The binder covers a face of its target made of β-strands and the loops between them, where exposed hydrophobic side chains lie among polar and charged ones. The target is a carboxypeptidase regulatory-like domain-containing protein from Blastopirellula, and the binder is a helical minibinder of 75 residues.

Target: MLRMTMWSAIALAAIAAIGCGGRTEKIVPVSGTVFVDGEPMKAGVDGFITLAPPSGRPAIGKIDGSTGRFTLTTYEEGDGAVVGTHEVSVTVNAIGRGGNPASLIPEKYQDLSTSGLTAKVDGPTDSLKIELEGPLKTNVKSYDPRALGDDPGF

Starting binder: DKKLRRILRRAARELEKAKEELIAANSEDYHRDFPKFFPKLTRETLREFRDLRDSPNLPSGLFEIYKKFYLKMPP

Computed backbone of the complex, before any changes:
């Protein structure tokens, strides 16, 4: 959970003021959903999405593993993405059978140069759709094996 | 918790090193190169944790650290 401090509030106010007229790039709020074979990508672990314009700063987002939703950040938390057509990459990694890292989606999507994915951003949206072809591996166990502290006194 | 925090601190150090290397290389497109480190960092970190099974908090924690570094990078 982002804690709003005086420092964070000052940064957010500066973004709003600059976004009205000072930038050479137009940034608009963007959120959306990643789909695999027409269904929201419910991978069971969080993923990572990048939208990269032909020039300018990429937007990044965390993909919620329970919903497939993401919110994009470019310069300030949640500010969205530059207007334009973006190349897209998507990564979702977890421990597979045998204990080694594995991608839960086809590996081609992990690199902007191989993904074949694009997204057009022409205004604010909460419904951007990123459509992948499967398979999606969903049999990976998702639990926190060592989040708790260790008490050697017992 | 202690092990997870130690791993996340190490990830932060690796990201700082990667940022310094990209800036030192004077790359005109270092913004596009830096996002490539996140999948690599994630897989390397998961490899270290393979005996403890997956944790839904690890990818989320790594992303928050990565985002913090990404937002500090120059335009």
């Amino acid at each position: 959970m982002l804690r709003m401090t005086m420092w964070s509030a000052i940064a957010l106010a500066a973004i709003a003021a600059i976004g009205c007229g000072g930038r050479t790039e137009k940034i608009v709020p963007v959120s959306g959903t990643v789909f695999v074979d027409g269904e929201p990508m419910k991978a069971g672990v969080d993923g990572f999405i990048t939208l990269a314009p032909p020039s300018g700063r990429p937007a990044i987002g965390k993909i919620d593993g329970s919903t497939g939703r993401f919110t994009l950040t470019t310069y300030e938390e949640g500010d969205g993405a530059v207007v334009g057509t973006h190349e897209v990459s998507v990564t979702v990694n977890a421990i597979g059978r045998g204990g080694n890292p594995a991608s839960l989606i086809p590996e081609k999507y992990q690199d902007l140069s191989t993904s074949g994915l694009t997204a057009k951003v022409d205004g604010p949206t909460d419904s951007l759709k990123i459509e992948l072809e499967g398979p999606l591996k969903t049999n990976v166990k998702s639990y926190d094996p060592r989040a708790l502290g260790d008490d050697p006194g017992f | 918790d202690k092990k997870l925090r130690r791993i996340l601190r190490r990830a932060a150090r690796e990201l700082e090193k990667a940022k310094e290397e990209l800036i030192a290389a004077n790359s005109e497109d270092y913004h596009r190169d830096f996002p490539k480190f996140f999948p690599k960092l994630t897989r390397e970190t998961l490899r270290e944790f393979r005996d403890l099974r997956d944790s839904p908090n690890l990818p989320s924690g790594l992303f928050e650290i990565y985002k913090k570094f990404y937002l500090k990078m120059p335009p």

All structures and outcomes here come from computational prediction, so real binding may differ.

Binder helix 2 runs over the target's F48, T91, N93 and P101. Helix 3 and the tail after it cover the target's R57, F48, I60 through K62, and T73 through E77. Each variant is built on the current lead, initially the starting binder, and compared with it.

## Variant 1: P59→L

With P59→L, the modelled interface improves. The proline in helix 3 only grazes the target's D46, whereas leucine packs against the target's V45. Leucine offers more hydrophobic reach and suits a helix better, which may outweigh the loss of a salt bridge between binder E64 and target K62. This becomes the current lead.

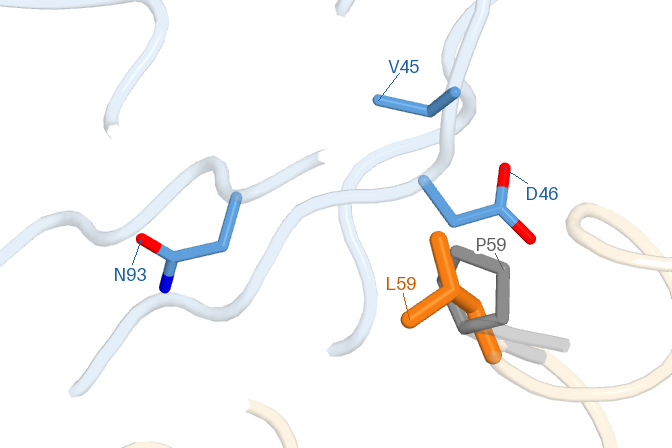
P59→L near target V45, D46 and N93, with the old side chain in gray, the new one in orange and target residues in blue. Each close-up shows one of several predicted models, with close polar atoms joined by dashes; only those that persist from model to model count as bonds in the text.

## Variant 2: R43→P

R43→P is expected to reduce affinity sharply. In helix 2, the arginine hydrogen-bonds to target N93 and packs against N93 and P101. Proline keeps no steady contact, and binder P39 and L46 lose packing too. That spread suggests that helix 2, as it stands in this design, sits poorly with the added proline. R43 stays.

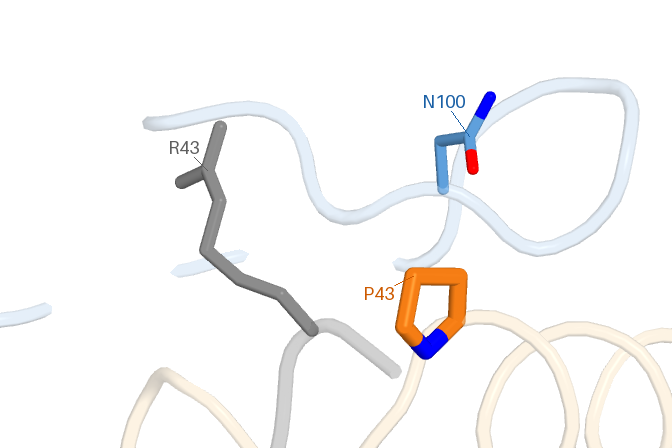
R43→P near target N100, with the old binder laid onto the new pose.

## Variant 3: F63→Y

The modelled interface is essentially unchanged by F63→Y. The phenylalanine in helix 3 rests on target F48, I60, G61 and K62. Tyrosine keeps all but I60, and its hydroxyl finds no steady hydrogen bond. Either ring seems to fit, and the current lead keeps F63.

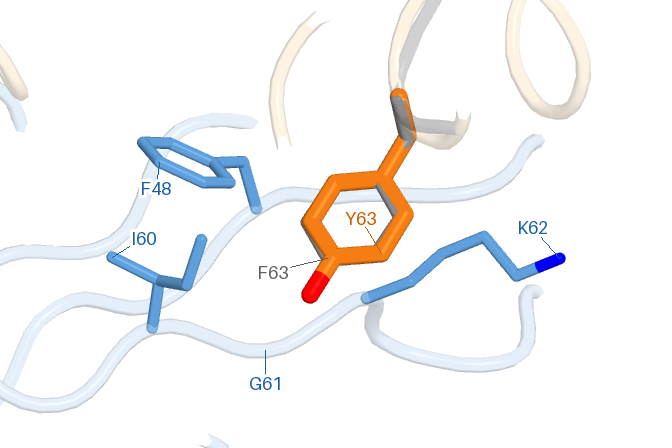
F63→Y beside target F48, I60, G61 and K62, with the old binder laid onto the new pose.

## Variant 4: Y70→E

Y70→E makes the modelled interface deteriorate severely. Near the end of helix 3, the tyrosine packs against target R57 and I60 and hydrogen-bonds to the backbone of P58, while its own backbone bonds to R57. With glutamate, the binder can no longer be placed reliably. An acid near an arginine may look attractive, but it probably cannot replace the ring's broad packing surface. Y70 stays.

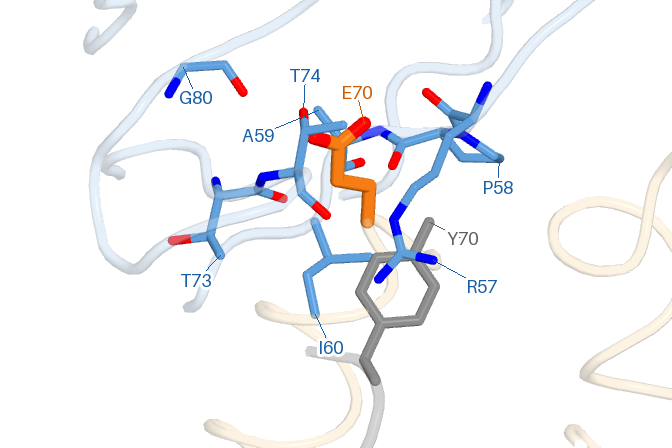
Y70→E laid onto the earlier pose, among target residues including R57, P58, I60 and T73.

## Variant 5: Y70→G

A large drop in affinity is expected from Y70→G. The predicted placement is again too uncertain to read contacts from. Glycine adds no charge and could in principle keep the backbone bond to target R57, so the likely common cause is the missing tyrosine side chain. The substitution is dropped.

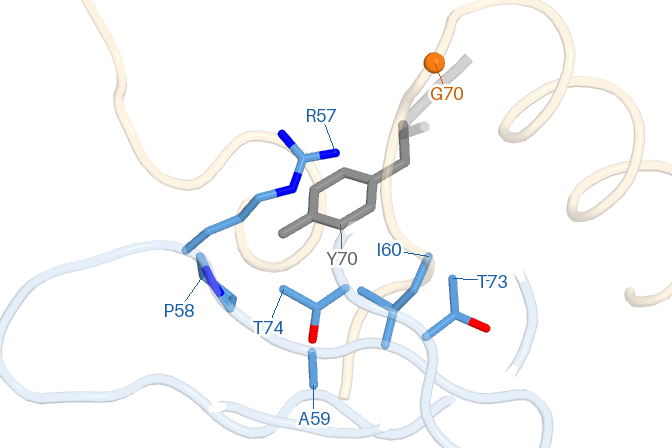
Y70→G laid onto the earlier pose, near target R57, P58, I60 and T73.

## Variant 6: Y66→A

The modelled interface deteriorates with Y66→A. This helix 3 tyrosine lies against target F48 and I60, and alanine holds neither. Binder P39 also loses its contact with F48. The ring plausibly helps both helices settle over this hydrophobic patch, and it is retained.

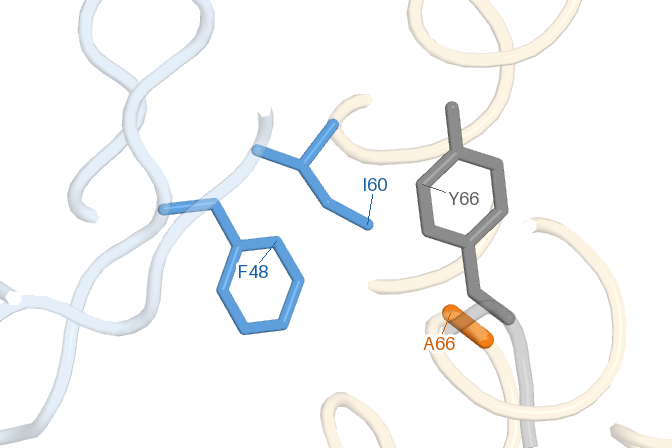
Y66→A beside target F48 and I60.

## Variant 7: P39→Y

P39→Y is expected to enhance affinity. The proline in helix 2 packs against target F48 and T91. Tyrosine keeps T91 and extends to Q110, which it both packs against and hydrogen-bonds to. A long ring with a polar tip seems well matched to this partly polar surface.

Elsewhere, binder L59 shifts from target V45 to F48, and binder R32 gains contact with target L112. The variant becomes the current lead.

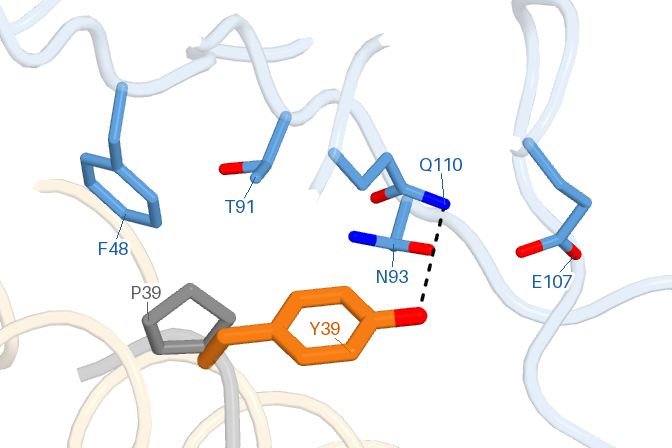
P39→Y among target F48, T91, N93, E107 and Q110.

## Variant 8: Y39→P/T45→N/S55→Y/L59→T

Under Y39→P/T45→N/S55→Y/L59→T, the modelled interface deteriorates greatly. Proline at binder position 39 keeps target T91 but gives up Q110, and threonine at 59 keeps target D46 but gives up F48. Positions 45 in helix 2 and 55 in helix 3 have no steady contact before or after. Removing both earlier gains is a plausible cause, although the substitutions cannot be separated. None is kept.

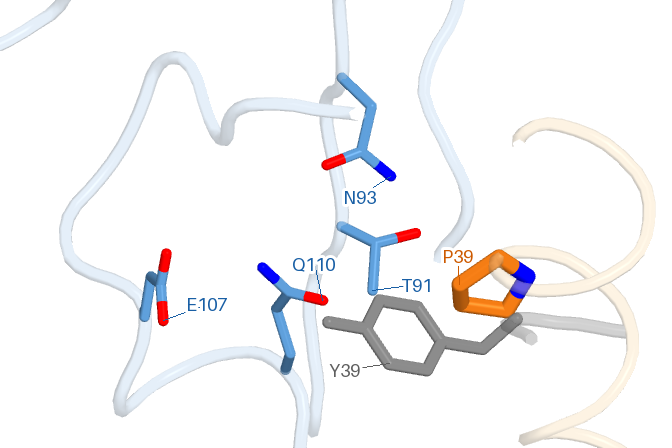
Y39→P near target T91, N93, E107 and Q110.

## Variant 9: F49→S/S60→R/F63→Y/Y66→Q

F49→S/S60→R/F63→Y/Y66→Q is expected to reduce affinity. Binder position 49 in helix 2 stays clear of the target. In helix 3, arginine at 60 loses serine's faint contact with target D46 and K62, and Y63 loses target I60 while bonding to the K62 backbone. Glutamine at 66 also leaves I60 and merely brushes target F48. Thinner cover over I60 would fit the alanine result at 66, but no single cause is isolated. The current lead stands.

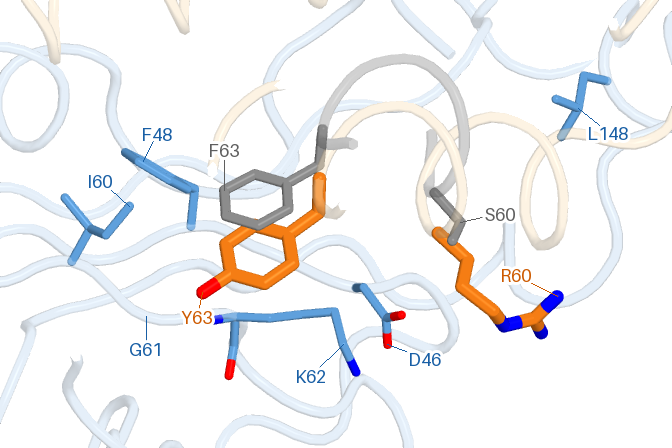
F63→Y and S60→R near target residues including D46, F48, I60 and K62.

## Variant 10: L52→P

L52→P leaves expected affinity about level. The leucine, early in helix 3, has no steady target contact, and proline only skims target S142 and D144. Proline is often tolerated near the start of a helix, which may apply here. The current lead keeps L52.

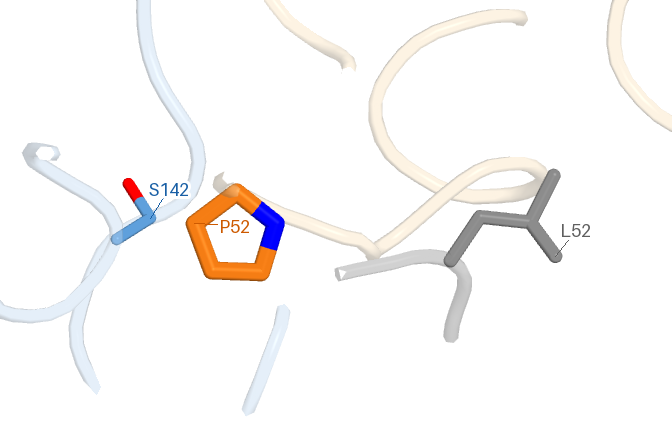
L52→P near target S142, with the old binder laid onto the new pose.

## Variant 11: R47→I/F49→W/L59→K/K68→L

The modelled interface holds steady with R47→I/F49→W/L59→K/K68→L. Isoleucine at 47 in helix 2 packs against target P101 as arginine does, and binder positions 49 and 68 (helix 3) remain out of contact. Lysine at 59 preserves leucine's packing on target D46 and F48 and adds hydrogen bonds to the D46 and N93 backbones. Its long aliphatic stem may stand in for leucine.

Meanwhile binder Y39 trades its bond to target Q110 for bonds to T50, and binder R43 and K67 lose some packing. Gains and losses may cancel, and nothing is carried forward.

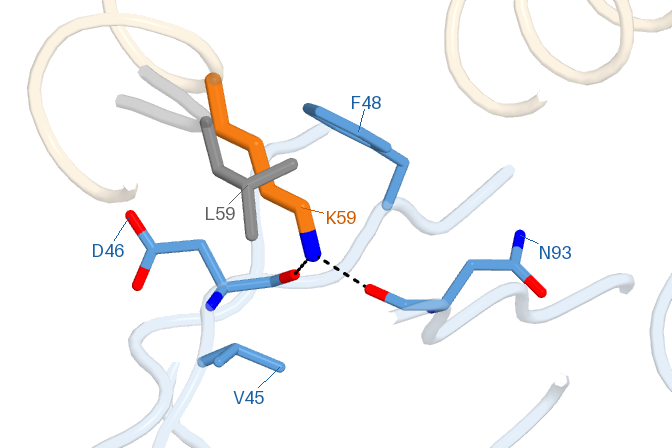
L59→K beside target V45, D46, F48 and N93.

## Variant 12: K36→G

With K36→G, the modelled interface deteriorates. The lysine in helix 2 has only a marginal contact with target D111, and glycine has none. Binder R32 also loses target L112, and binder P75 loses target Y75. So faint a direct contact hardly explains the result; glycine may loosen the helix or remove a helpful charge near D111. K36 stays.

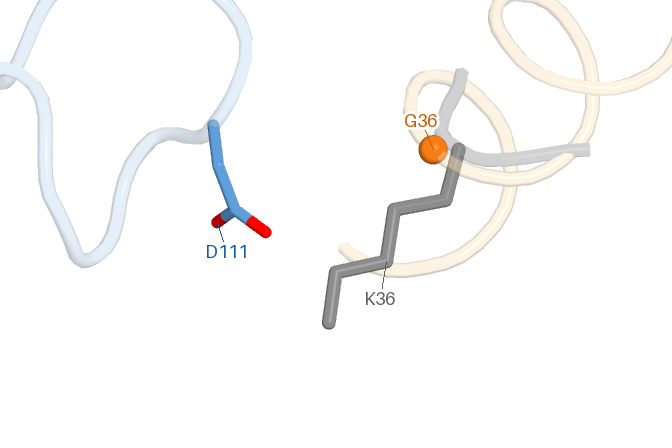
K36→G near target D111.

## Variant 13: K19→A/T42→V/L52→P/F63→Y

K19→A/T42→V/L52→P/F63→Y improves the modelled interface. Binder positions 19, in helix 1, and 52 make no steady contact either way. Valine at 42 in helix 2 meets target F48 as threonine does, but with a wholly nonpolar side chain. Y63 retains the phenylalanine's contacts and adds a hydrogen bond to the backbone of target G61. Binder Y39 swaps its bond to target Q110 for bonds to T50 and S89.

L52→P and F63→Y each make little difference alone, so the gain may come from the other substitutions or from the combination. All four enter the current lead.

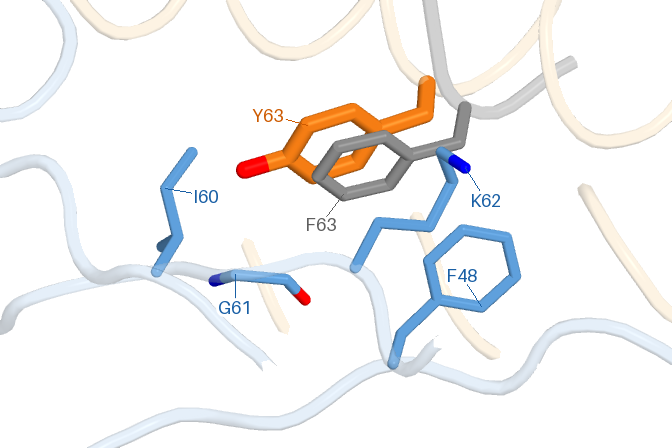
F63→Y beside target F48, I60, G61 and K62.

## Variant 14: Y66→M

Y66→M is expected to reduce affinity greatly. Methionine keeps the tyrosine's packing on target I60 and even adds F48, so its own contacts do not explain the loss. Binder Y39, however, loses its bonds to target T50 and S89 and returns to Q110. The rigid ring at 66 may support the surrounding geometry in a way that alanine, glutamine and methionine cannot. Y66 stays.

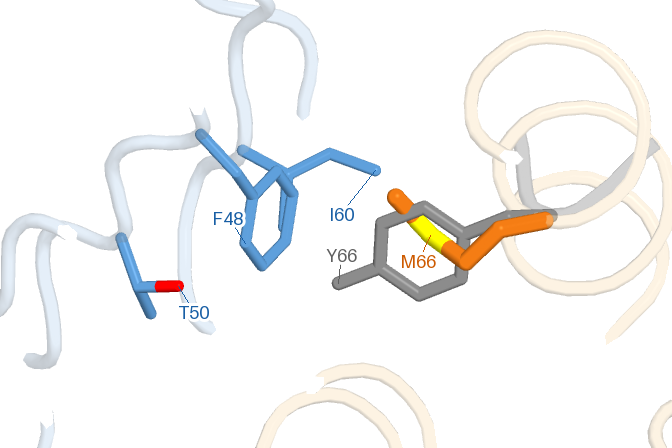
Y66→M near target F48, T50 and I60.

## Variant 15: R43→P

On this background, R43→P barely alters the modelled interface. The arginine's hydrogen bond and packing with target N93 give way to proline packing on P101, while binder Y39 gains contact with target F48 and S89. The contrast with variant 2 suggests that helix 2 now has enough other support, perhaps from Y39 and V42, to tolerate the proline. The current lead keeps R43.

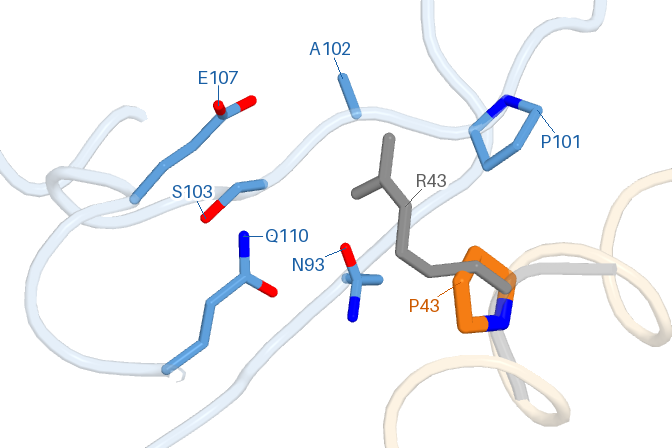
R43→P near target residues including N93, P101 and Q110.

## Variant 16: R32→F/F38→M/R43→Y/R50→F

The modelled interface deteriorates sharply with R32→F/F38→M/R43→Y/R50→F, and the binder adopts a different pose. In helix 2, phenylalanine at 32 loses the salt bridge to target E87 and the bond to the P53 backbone, and methionine at 38 loses target F48. Tyrosine at 43 leaves target N93 for I95, G98 and G99. In the following loop, position 50 loses its light touch on G98 and G99. Losing polar and aromatic anchors together probably unseats the helix, though no one substitution can be blamed. The variant is discarded.

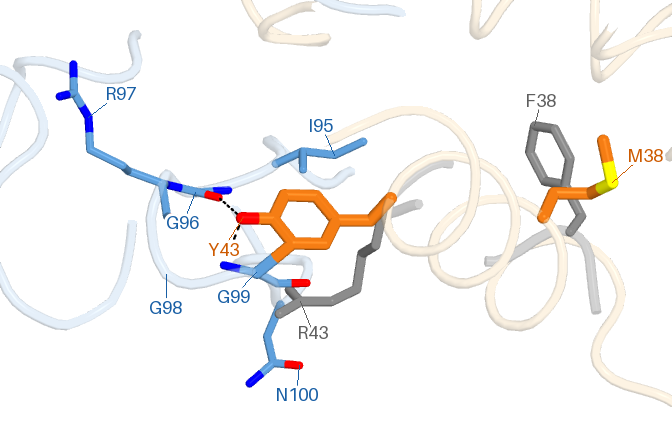
R43→Y and F38→M with target residues I95 through N100, the old binder laid onto the new pose.

## The resulting design

The best design overall is variant 13, which carries K19→A/P39→Y/T42→V/L52→P/P59→L/F63→Y relative to the start. Its modelled interface is greatly improved and confidently predicted.

Final binder: DKKLRRILRRAARELEKAAEELIAANSEDYHRDFPKFFYKLVRETLREFRDPRDSPNLLSGLYEIYKKFYLKMPP

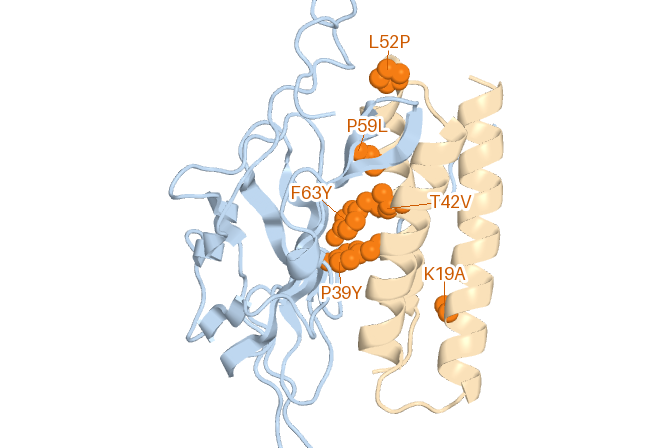
The whole final complex, with the target in pale blue, the binder in pale orange and side chains that differ from the start as orange spheres.

## What this target wants

The predictions favor hydrophobic cover over target F48 and I60, supplied by binder F38, V42, L59, Y63, Y66 and Y70. Tyrosine matters most clearly at 70, against target R57 and P58, and at 66, where even methionine falls far short. Position 63 accepts phenylalanine or tyrosine. Position 59 prefers leucine to proline, and lysine there is tolerated in combination.

On helix 2, the predictions favor tyrosine at 39, packing on target T91 with hydrogen-bond partners in reach at T50, S89 or Q110. Around the edge, the final model pairs binder R32 with target E87, binder K67 with target E77 and binder R43 with target N93, although the salt bridges are never tested alone.

The changes to avoid are removing the rings at 66 or 70, placing glycine at 36 and replacing several helix 2 anchors at once. Proline at 43 is risky, since it is tolerated only on the later background.